# Side-chain replacements in a minibinder against an NlpC/P60 domain-containing protein

The target was an NlpC/P60 domain-containing protein from the Terrabacteria group.

Target sequence: MEVQAAPTYDAAADAEPVVSESVAYEGGSDTVSRAYACLGAPYVWGGVGPNGYDCSGLVSYCLTGQHTRLGTTYTFMGWPQVSDPQPGDVCVNWSHTGIYIGGGQMIHAADYGTGVIIGPVQSGMIIVRY

Starting minibinder sequence: DPDTLMMLLIKILEIVVKEYGEEAGKIFLEIAKKIIRKVMGKSKYLDNMLDNIDFAYEDAVKKYQ

Co-folded model of the target and the binder:
Amino acid sequence: MEVQAAPTYDAAADAEPVVSESVAYEGGSDTVSRAYACLGAPYVWGGVGPNGYDCSGLVSYCLTGQHTRLGTTYTFMGWPQVSDPQPGDVCVNWSHTGIYIGGGQMIHAADYGTGVIIGPVQSGMIIVRY
Amino acid sequence: DPDTLMMLLIKILEIVVKEYGEEAGKIFLEIAKKIIRKVMGKSKYLDNMLDNIDFAYEDAVKKYQ
């Protein structure tokens, strides 16, 4: 019962497919939990936590549980694009990234002064899986 | 737009490293960074794009060196 190929994310593409289908993306639960725990942290260039994050540093921490840099948006753009986005997947384009949490939303280190917030997946992003 | 610019710069960088070697790739890398700074100014995306192009250079050197 799988969705179609995973094209460039469009704001409505996720169609709230979180309609409770039990999708077993094993790593996603821990990733999402860590992303929520980071809400409110400041945006810090080069930041991988715990005291602040940039966009890819936040994603790196959420995916690995380590305060180390797994990669940048360049790295993530090379990962397998998914056809059925699930919470814990990575939203990315060449300039920004965040952790998908379902419902067309992501957790991301949005900007200086704003920090880590929940916001919409941005136009032009693809969704990839680590 | 920034996504298209980055994709183009990365593709050119890969070609330069592949065809002309690591040293030529480094020269283009510095040019690409200047272009990125000019286009992005002081936006939050500047830092990420500078890191991206550095990662792309290192990856191209590993791949084609």
């Amino acid at each position: 019962m799988e969705v179609q190929a995973a094209p460039t994310y469009d704001a409505a593409a996720d169609a709230e497919p979180v309609v409770s289908e039990s999708v077993a993306y094993e790593g996603g639960s821990d990733t999402v939990s860590r992303a929520y725990a980071c809400l409110g942290a400041p945006y810090v260039w080069g930041g991988v936590g715990p005291n602040g994050y940039d966009c890819s540093g936040l994603v790196s921490y959420c995916l690995t549980g380590q305060h180390t840099r797994l990669g940048t948006t360049y790295t993530f753009m090379g990962w397998p694009q998914v056809s059925d986005p699930q919470p814990g997947d990575v939203c990315v384009n060449w300039s920004h990234t965040g952790i998908y949490i379902g419902g067309g939303q992501m957790i991301h280190a949005a900007d200086y002064g704003t920090g880590v917030i929940i916001g919409p997946v941005q136009s032009g992003m693809i969704i990839v899986r680590y | 737009d920034p996504d298209t610019l980055m994709m183009l710069l990365i593709k050119i960088l890969e070609i330069v490293v592949k065809e002309y070697g690591e040293e030529a790739g480094k020269i283009f890398l510095e040019i690409a960074k200047k272009i990125i700074r000019k286009v992005m100014g002081k936006s939050k995306y500047l830092d990420n794009m500078l890191d991206n192009i550095d990662f792309a250079y290192e990856d191209a050197v590993k791949k084609y060196q």

All structures and effects on binding described here were computed by a predictive model, and none was measured in a laboratory.

## The middle of helix 3 and the face of helix 1

The first variant carried D51E in binder helix 3. The starting design could not be placed reliably on the target, so Asp51 had no assignable partners. Predicted affinity was higher, and the variant became the running best. Glu51 formed a salt bridge with target Arg69, despite lying near the like-charged target Asp54. Its extra methylene probably helped the carboxylate reach the arginine.

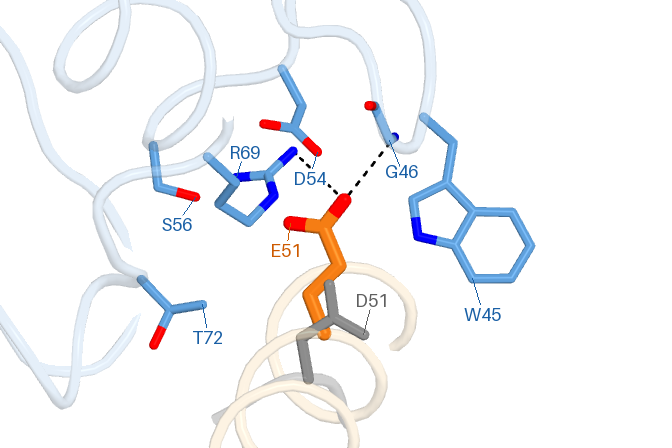
D51E, with the old side chain in gray, the new one in orange and target residues, including Asp54, Ser56 and Arg69, in blue. Only one of the repeated predictions is pictured each time, with dashes for its possible hydrogen bonds; some don't hold up in repeat predictions, and the text doesn't count them.

In helix 1, I10T replaced an isoleucine that rested against target Tyr74. The replacement was predicted to impair binding and was dropped. No dependable binding mode remained, suggesting that the smaller, more polar threonine covered the aromatic ring poorly.

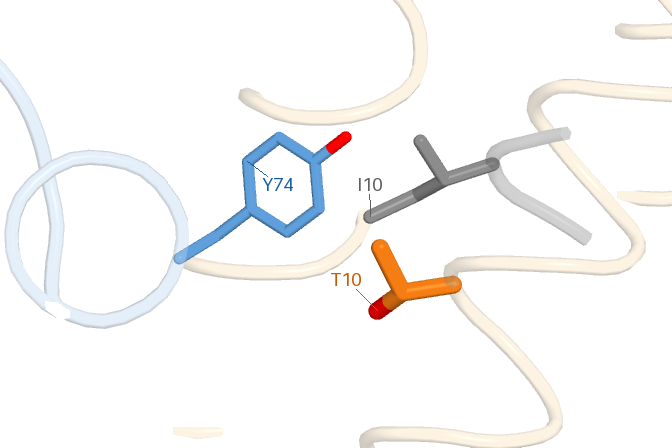
I10T beside target Tyr74.

D3E lengthened a helix 1 side chain that lay against target Trp94. Predicted affinity was essentially unchanged, and the running best kept Asp3. Glu3 preserved the tryptophan contact and added a hydrogen bond to target Ser95, which brought no evident benefit.

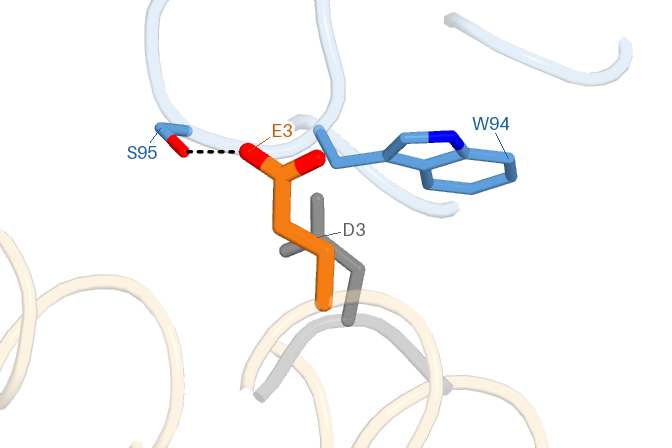
D3E with target Trp94 and Ser95.

E51A removed the binder carboxylate that paired with target Arg69. This was computed to be unfavorable, so Glu51 stayed. The alanine variant had no well-defined position on the target. Since aspartate had shared that problem, the site appeared to need both the charge and the reach of glutamate.

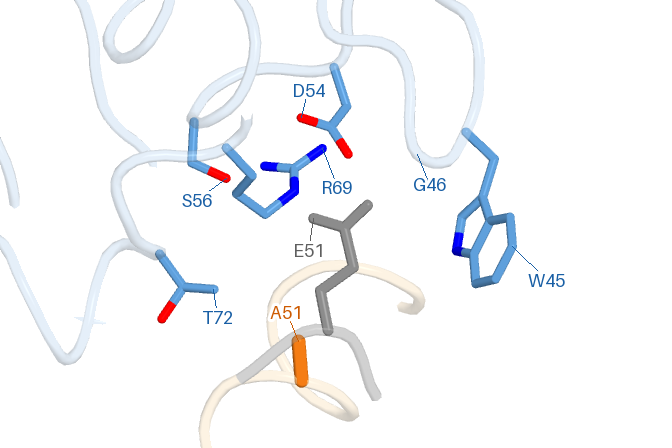
E51A among target Trp45, Asp54, Ser56 and Arg69.

The neighboring binder residue, Leu50, had no consistent target contact when L50V was tried. Predicted affinity was lower, and leucine was retained. The variant could not be placed with confidence, which the contacts did not explain. One possibility is that β-branched valine, a poorer helix former, unsettled helix 3.

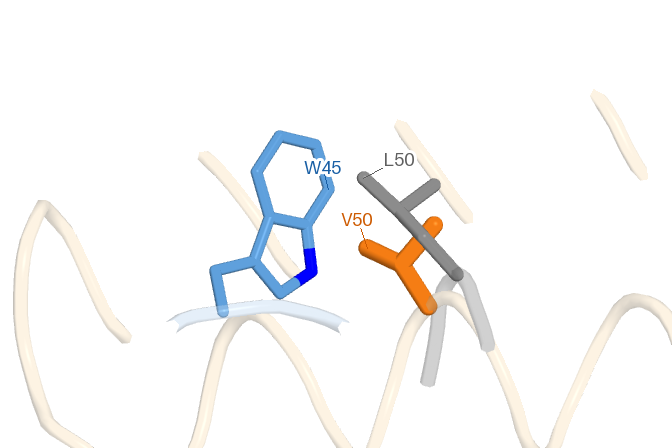
L50V near target Trp45.

M6Y put an aromatic ring in place of a helix 1 methionine that only grazed target Tyr74. The replacement was expected to reduce affinity and was not kept. The arrangement of the complex became uncertain, perhaps because a rigid ring fitted the edge of the interface less readily than flexible methionine.

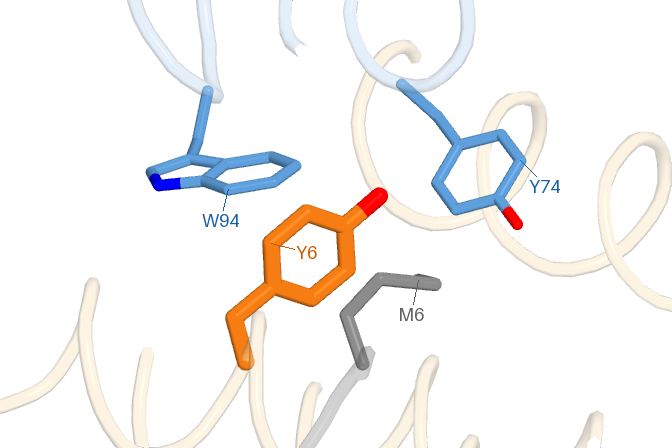
M6Y with target Tyr74 and Trp94.

## Helix 3 at the target's Ser95 loop

Binder Tyr45 leaned on target Ser95, and Y45M exchanged it for a nonpolar, flexible chain. The variant had lower predicted affinity than the running best and was set aside. No reliable complex emerged. Methionine may have been a poor partner for the serine hydroxyl, having neither a broad ring nor a good hydrogen-bonding group.

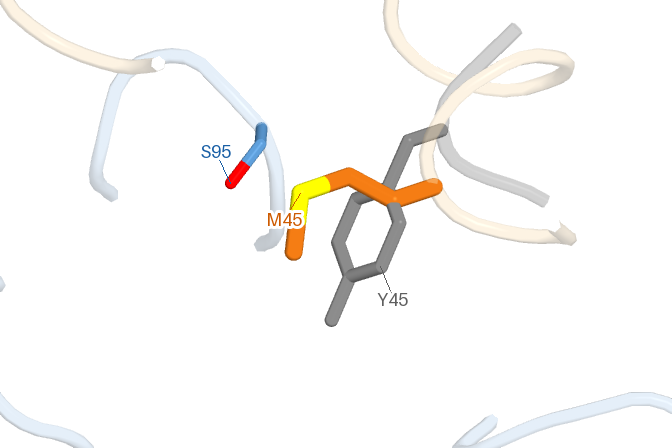
Y45M next to target Ser95.

N48S shortened a binder asparagine that hydrogen-bonded to target Thr73 and the backbone of target Trp94, while also touching target Ser95. It was predicted to impair binding, and Asn48 remained. The binder's placement became doubtful, plausibly because serine could not span the two target segments that the amide had joined.

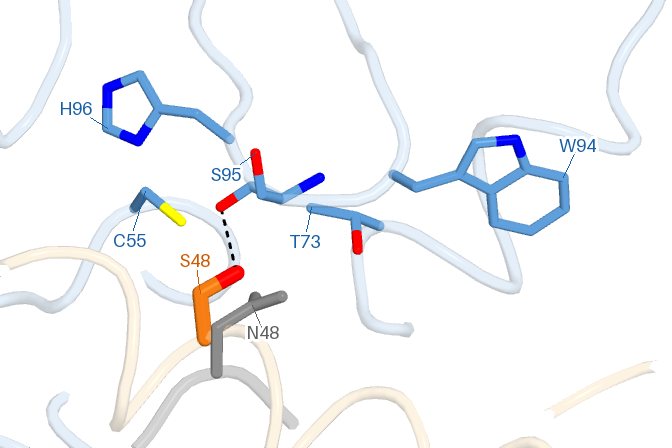
N48S among target Thr73, Trp94, Ser95 and His96.

Y45R replaced the binder tyrosine lying against target Ser95 with a long, positively charged side chain. Predicted affinity was much higher, and this variant, which also carried D51E, became the running best. Arg45 hydrogen-bonded to target Ser95. Elsewhere, binder Glu51 gained a hydrogen bond to target Ser56 and packing against target Arg69, while binder Lys44 traded a hydrogen bond to the backbone of target Ala110 for packing against that residue. Given the methionine result, the benefit probably came from arginine's polar tip and the accompanying adjustments along helix 3, rather than from removal of the ring.

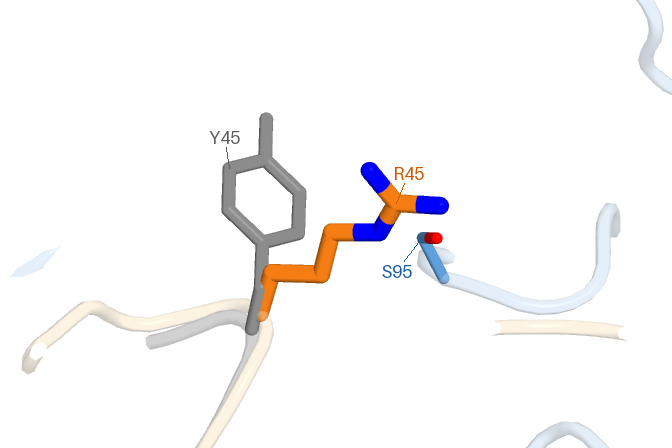
Y45R next to target Ser95.

## Around target Tyr74 and Trp94

E14Q neutralized a helix 1 glutamate that made only glancing contact with target Tyr74. The replacement was computed to be strongly unfavorable and was discarded. The variant lacked a trustworthy binding mode. So slight a contact did not account for the effect, although the charge might have supported the binder's own fold.

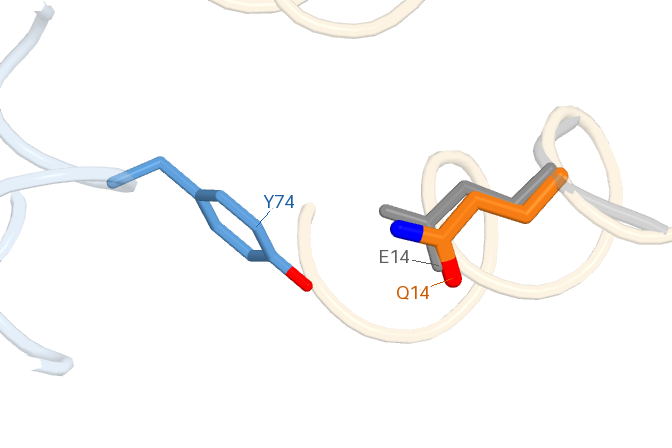
E14Q superimposed on the earlier design's pose, with target Tyr74.

N48R introduced a long cation where the binder's asparagine linked target Thr73 to the Trp94 backbone. It was expected to reduce affinity sharply, and the running best was unchanged. No convincing placement was found. Arginine was probably too large for a site where a compact amide reached both partners.

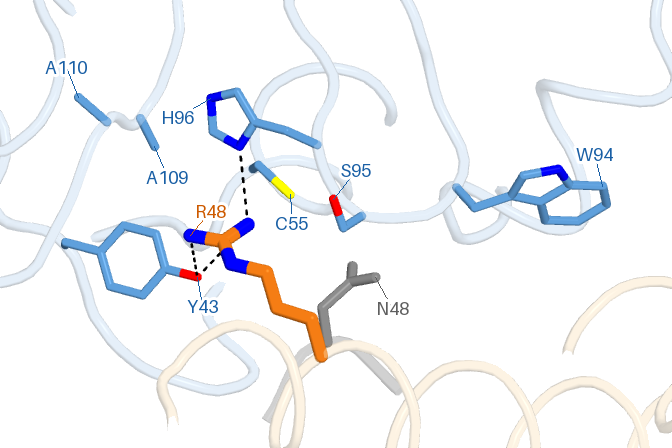
N48R with target Tyr43, Trp94, Ser95, His96 and Ala110.

N48T exchanged the same bridging amide for a short, branched side chain bearing a hydroxyl. Predicted affinity was far lower, so Asn48 was kept. Thr48 lay against target Thr73 and Ser95 and hydrogen-bonded to the Ser95 backbone, but it reproduced neither of asparagine's hydrogen bonds. The backbone of binder Asp47 also lost its hydrogen bond to target Trp45. The new contacts apparently could not substitute for the original network.

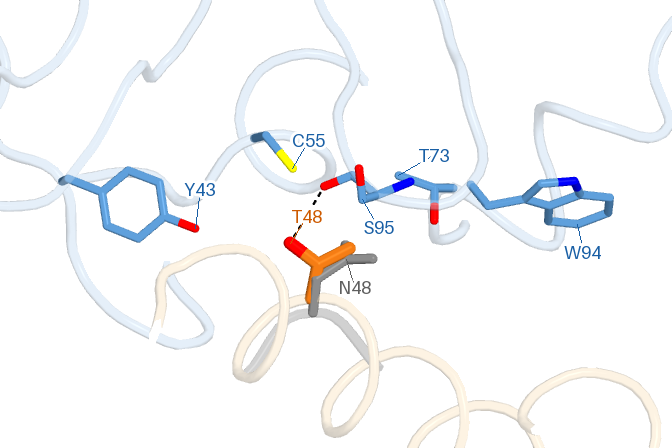
N48T among target Thr73, Trp94 and Ser95.

Binder Met7 nestled against both Tyr74 and Trp94 of the target, and M7Y made it aromatic. The replacement was predicted to impair binding severely and was not carried forward. The complex was no longer well defined. Methionine could presumably bend to fit the two rings in a way that tyrosine could not.

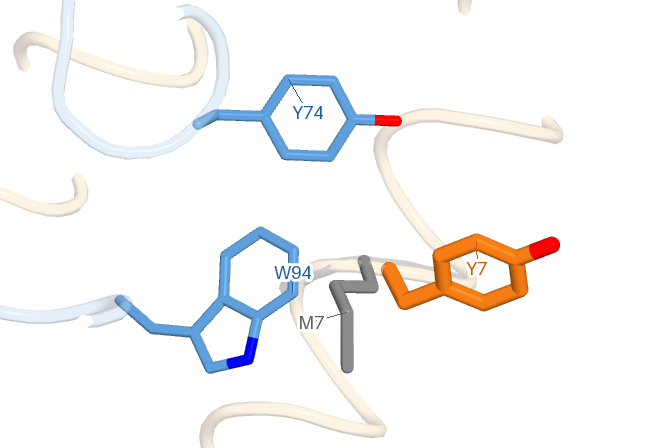
M7Y overlaid on the earlier design's pose, with target Tyr74 and Trp94.

D3G removed the binder side chain that touched target Trp94 near the start of helix 1. Predicted affinity fell steeply, and Asp3 stayed. The variant had no reliable orientation on the target. Loss of the contact and the charge may both have contributed, as may glycine's tendency to loosen helices.

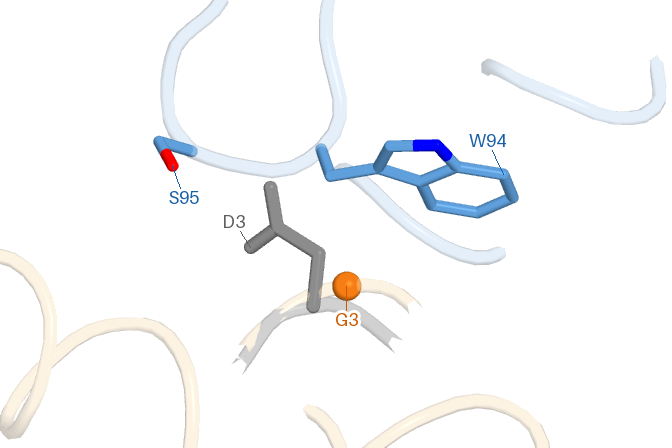
D3G laid onto the earlier design's pose, with target Trp94 and Ser95.

## The periphery of helix 3 and the target's Trp94 loop

D59E lengthened an acidic residue late in binder helix 3 that had no persistent target partner. It was expected to enhance affinity and joined D51E and Y45R in the running best. Glu59 likewise made no lasting contact, so the interface offered no explanation. Glutamate's greater helix propensity may have steadied the helix.

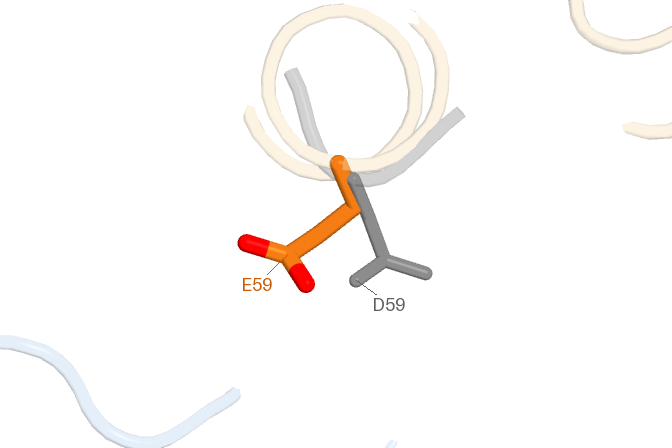
D59E, with no target residue close enough to be drawn.

D3M placed a hydrophobic side chain where the binder's aspartate met target Trp94. This was computed to be highly unfavorable, and aspartate was retained. Met3 still lay against the tryptophan, so that contact alone seemed insufficient. Because glutamate had been tolerated and glycine had not, negative charge was the likeliest requirement, possibly for stabilizing the amino-terminal end of helix 1.

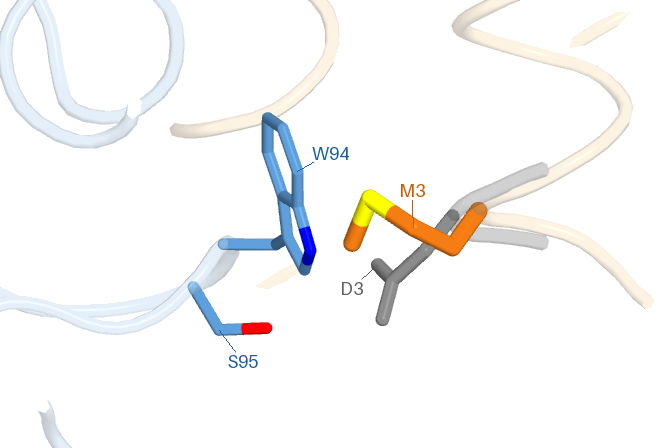
D3M with target Trp94 and Ser95.

N48T was tried again, now alongside Glu59, with binder Asn48 still bonded to target Thr73 and the Trp94 backbone. Predicted affinity was lower than that of the running best, and the replacement was dropped. Thr48 touched target Thr73 and Ser95 without hydrogen-bonding to either. Binder Lys44 gained a hydrogen bond to the backbone of target Ser95, whereas binder Asn52 lost one to the backbone of target Tyr74. In both backgrounds, threonine seemed to break the amide bridge and disturb neighboring contacts.

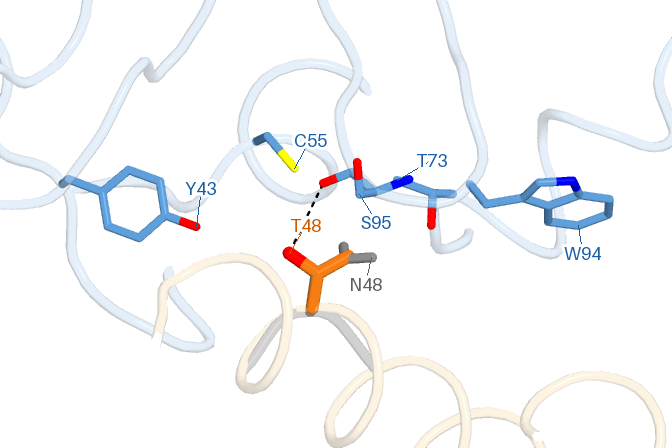
N48T in the Glu59 background, with target Thr73, Trp94 and Ser95.

## The interface as a whole

The best design overall combined D51E, Y45R and D59E. Its predicted affinity was far higher than that of the starting design, and its interface was modelled with confidence.

Final minibinder sequence: DPDTLMMLLIKILEIVVKEYGEEAGKIFLEIAKKIIRKVMGKSKRLDNMLENIDFAYEEAVKKYQ

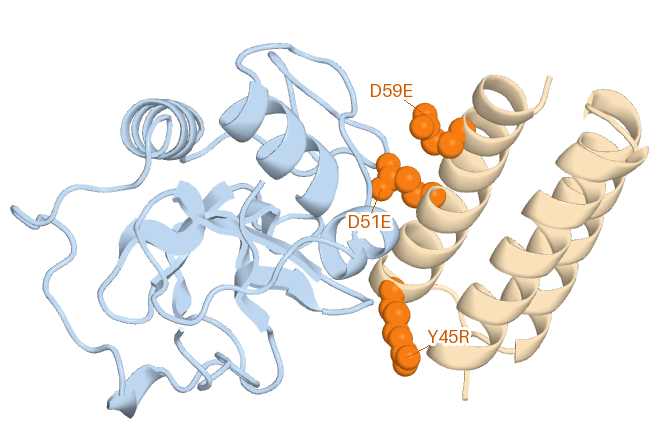
The final complex, with the target in pale blue, the binder in pale orange and the side chains that differ from the start as orange spheres.

The predictions favored a largely polar set of contacts from binder helix 3. Position 51 was best served by glutamate, which reached target Arg69 and Ser56, and position 45 by arginine, which hydrogen-bonded to target Ser95. At position 48, asparagine bridged target Thr73 and the Trp94 backbone and was preferred to every alternative tried. Good helix formers were favored at positions 50 and 59: leucine, which touched target Trp45 in the final complex, and glutamate, which lay outside the interface.

Other helix 3 residues contributed contacts but were never varied, so their preferences remained untested. Binder Lys44 lay against target Tyr43, Ala110, Asp111 and Tyr112 and hydrogen-bonded to target His96. Binder Asp47 engaged target Trp45 and Tyr112, binder Asn52 hydrogen-bonded along target Thr72 to Tyr74, and binder Phe55 covered target Arg69, Gly71 and Thr72.

On helix 1, the predictions favored nonaromatic hydrophobic side chains against the target's rings, with Met7 on Tyr74 and Trp94 and Ile10 on Tyr74, flanked by acidic residues at binder positions 3 and 14. Across the binder, they argued against tyrosine at 6 or 7, threonine at 10, loss of charge at 3 or 14, methionine at 45, serine, threonine or arginine at 48, valine at 50, and shortening the glutamate at 51.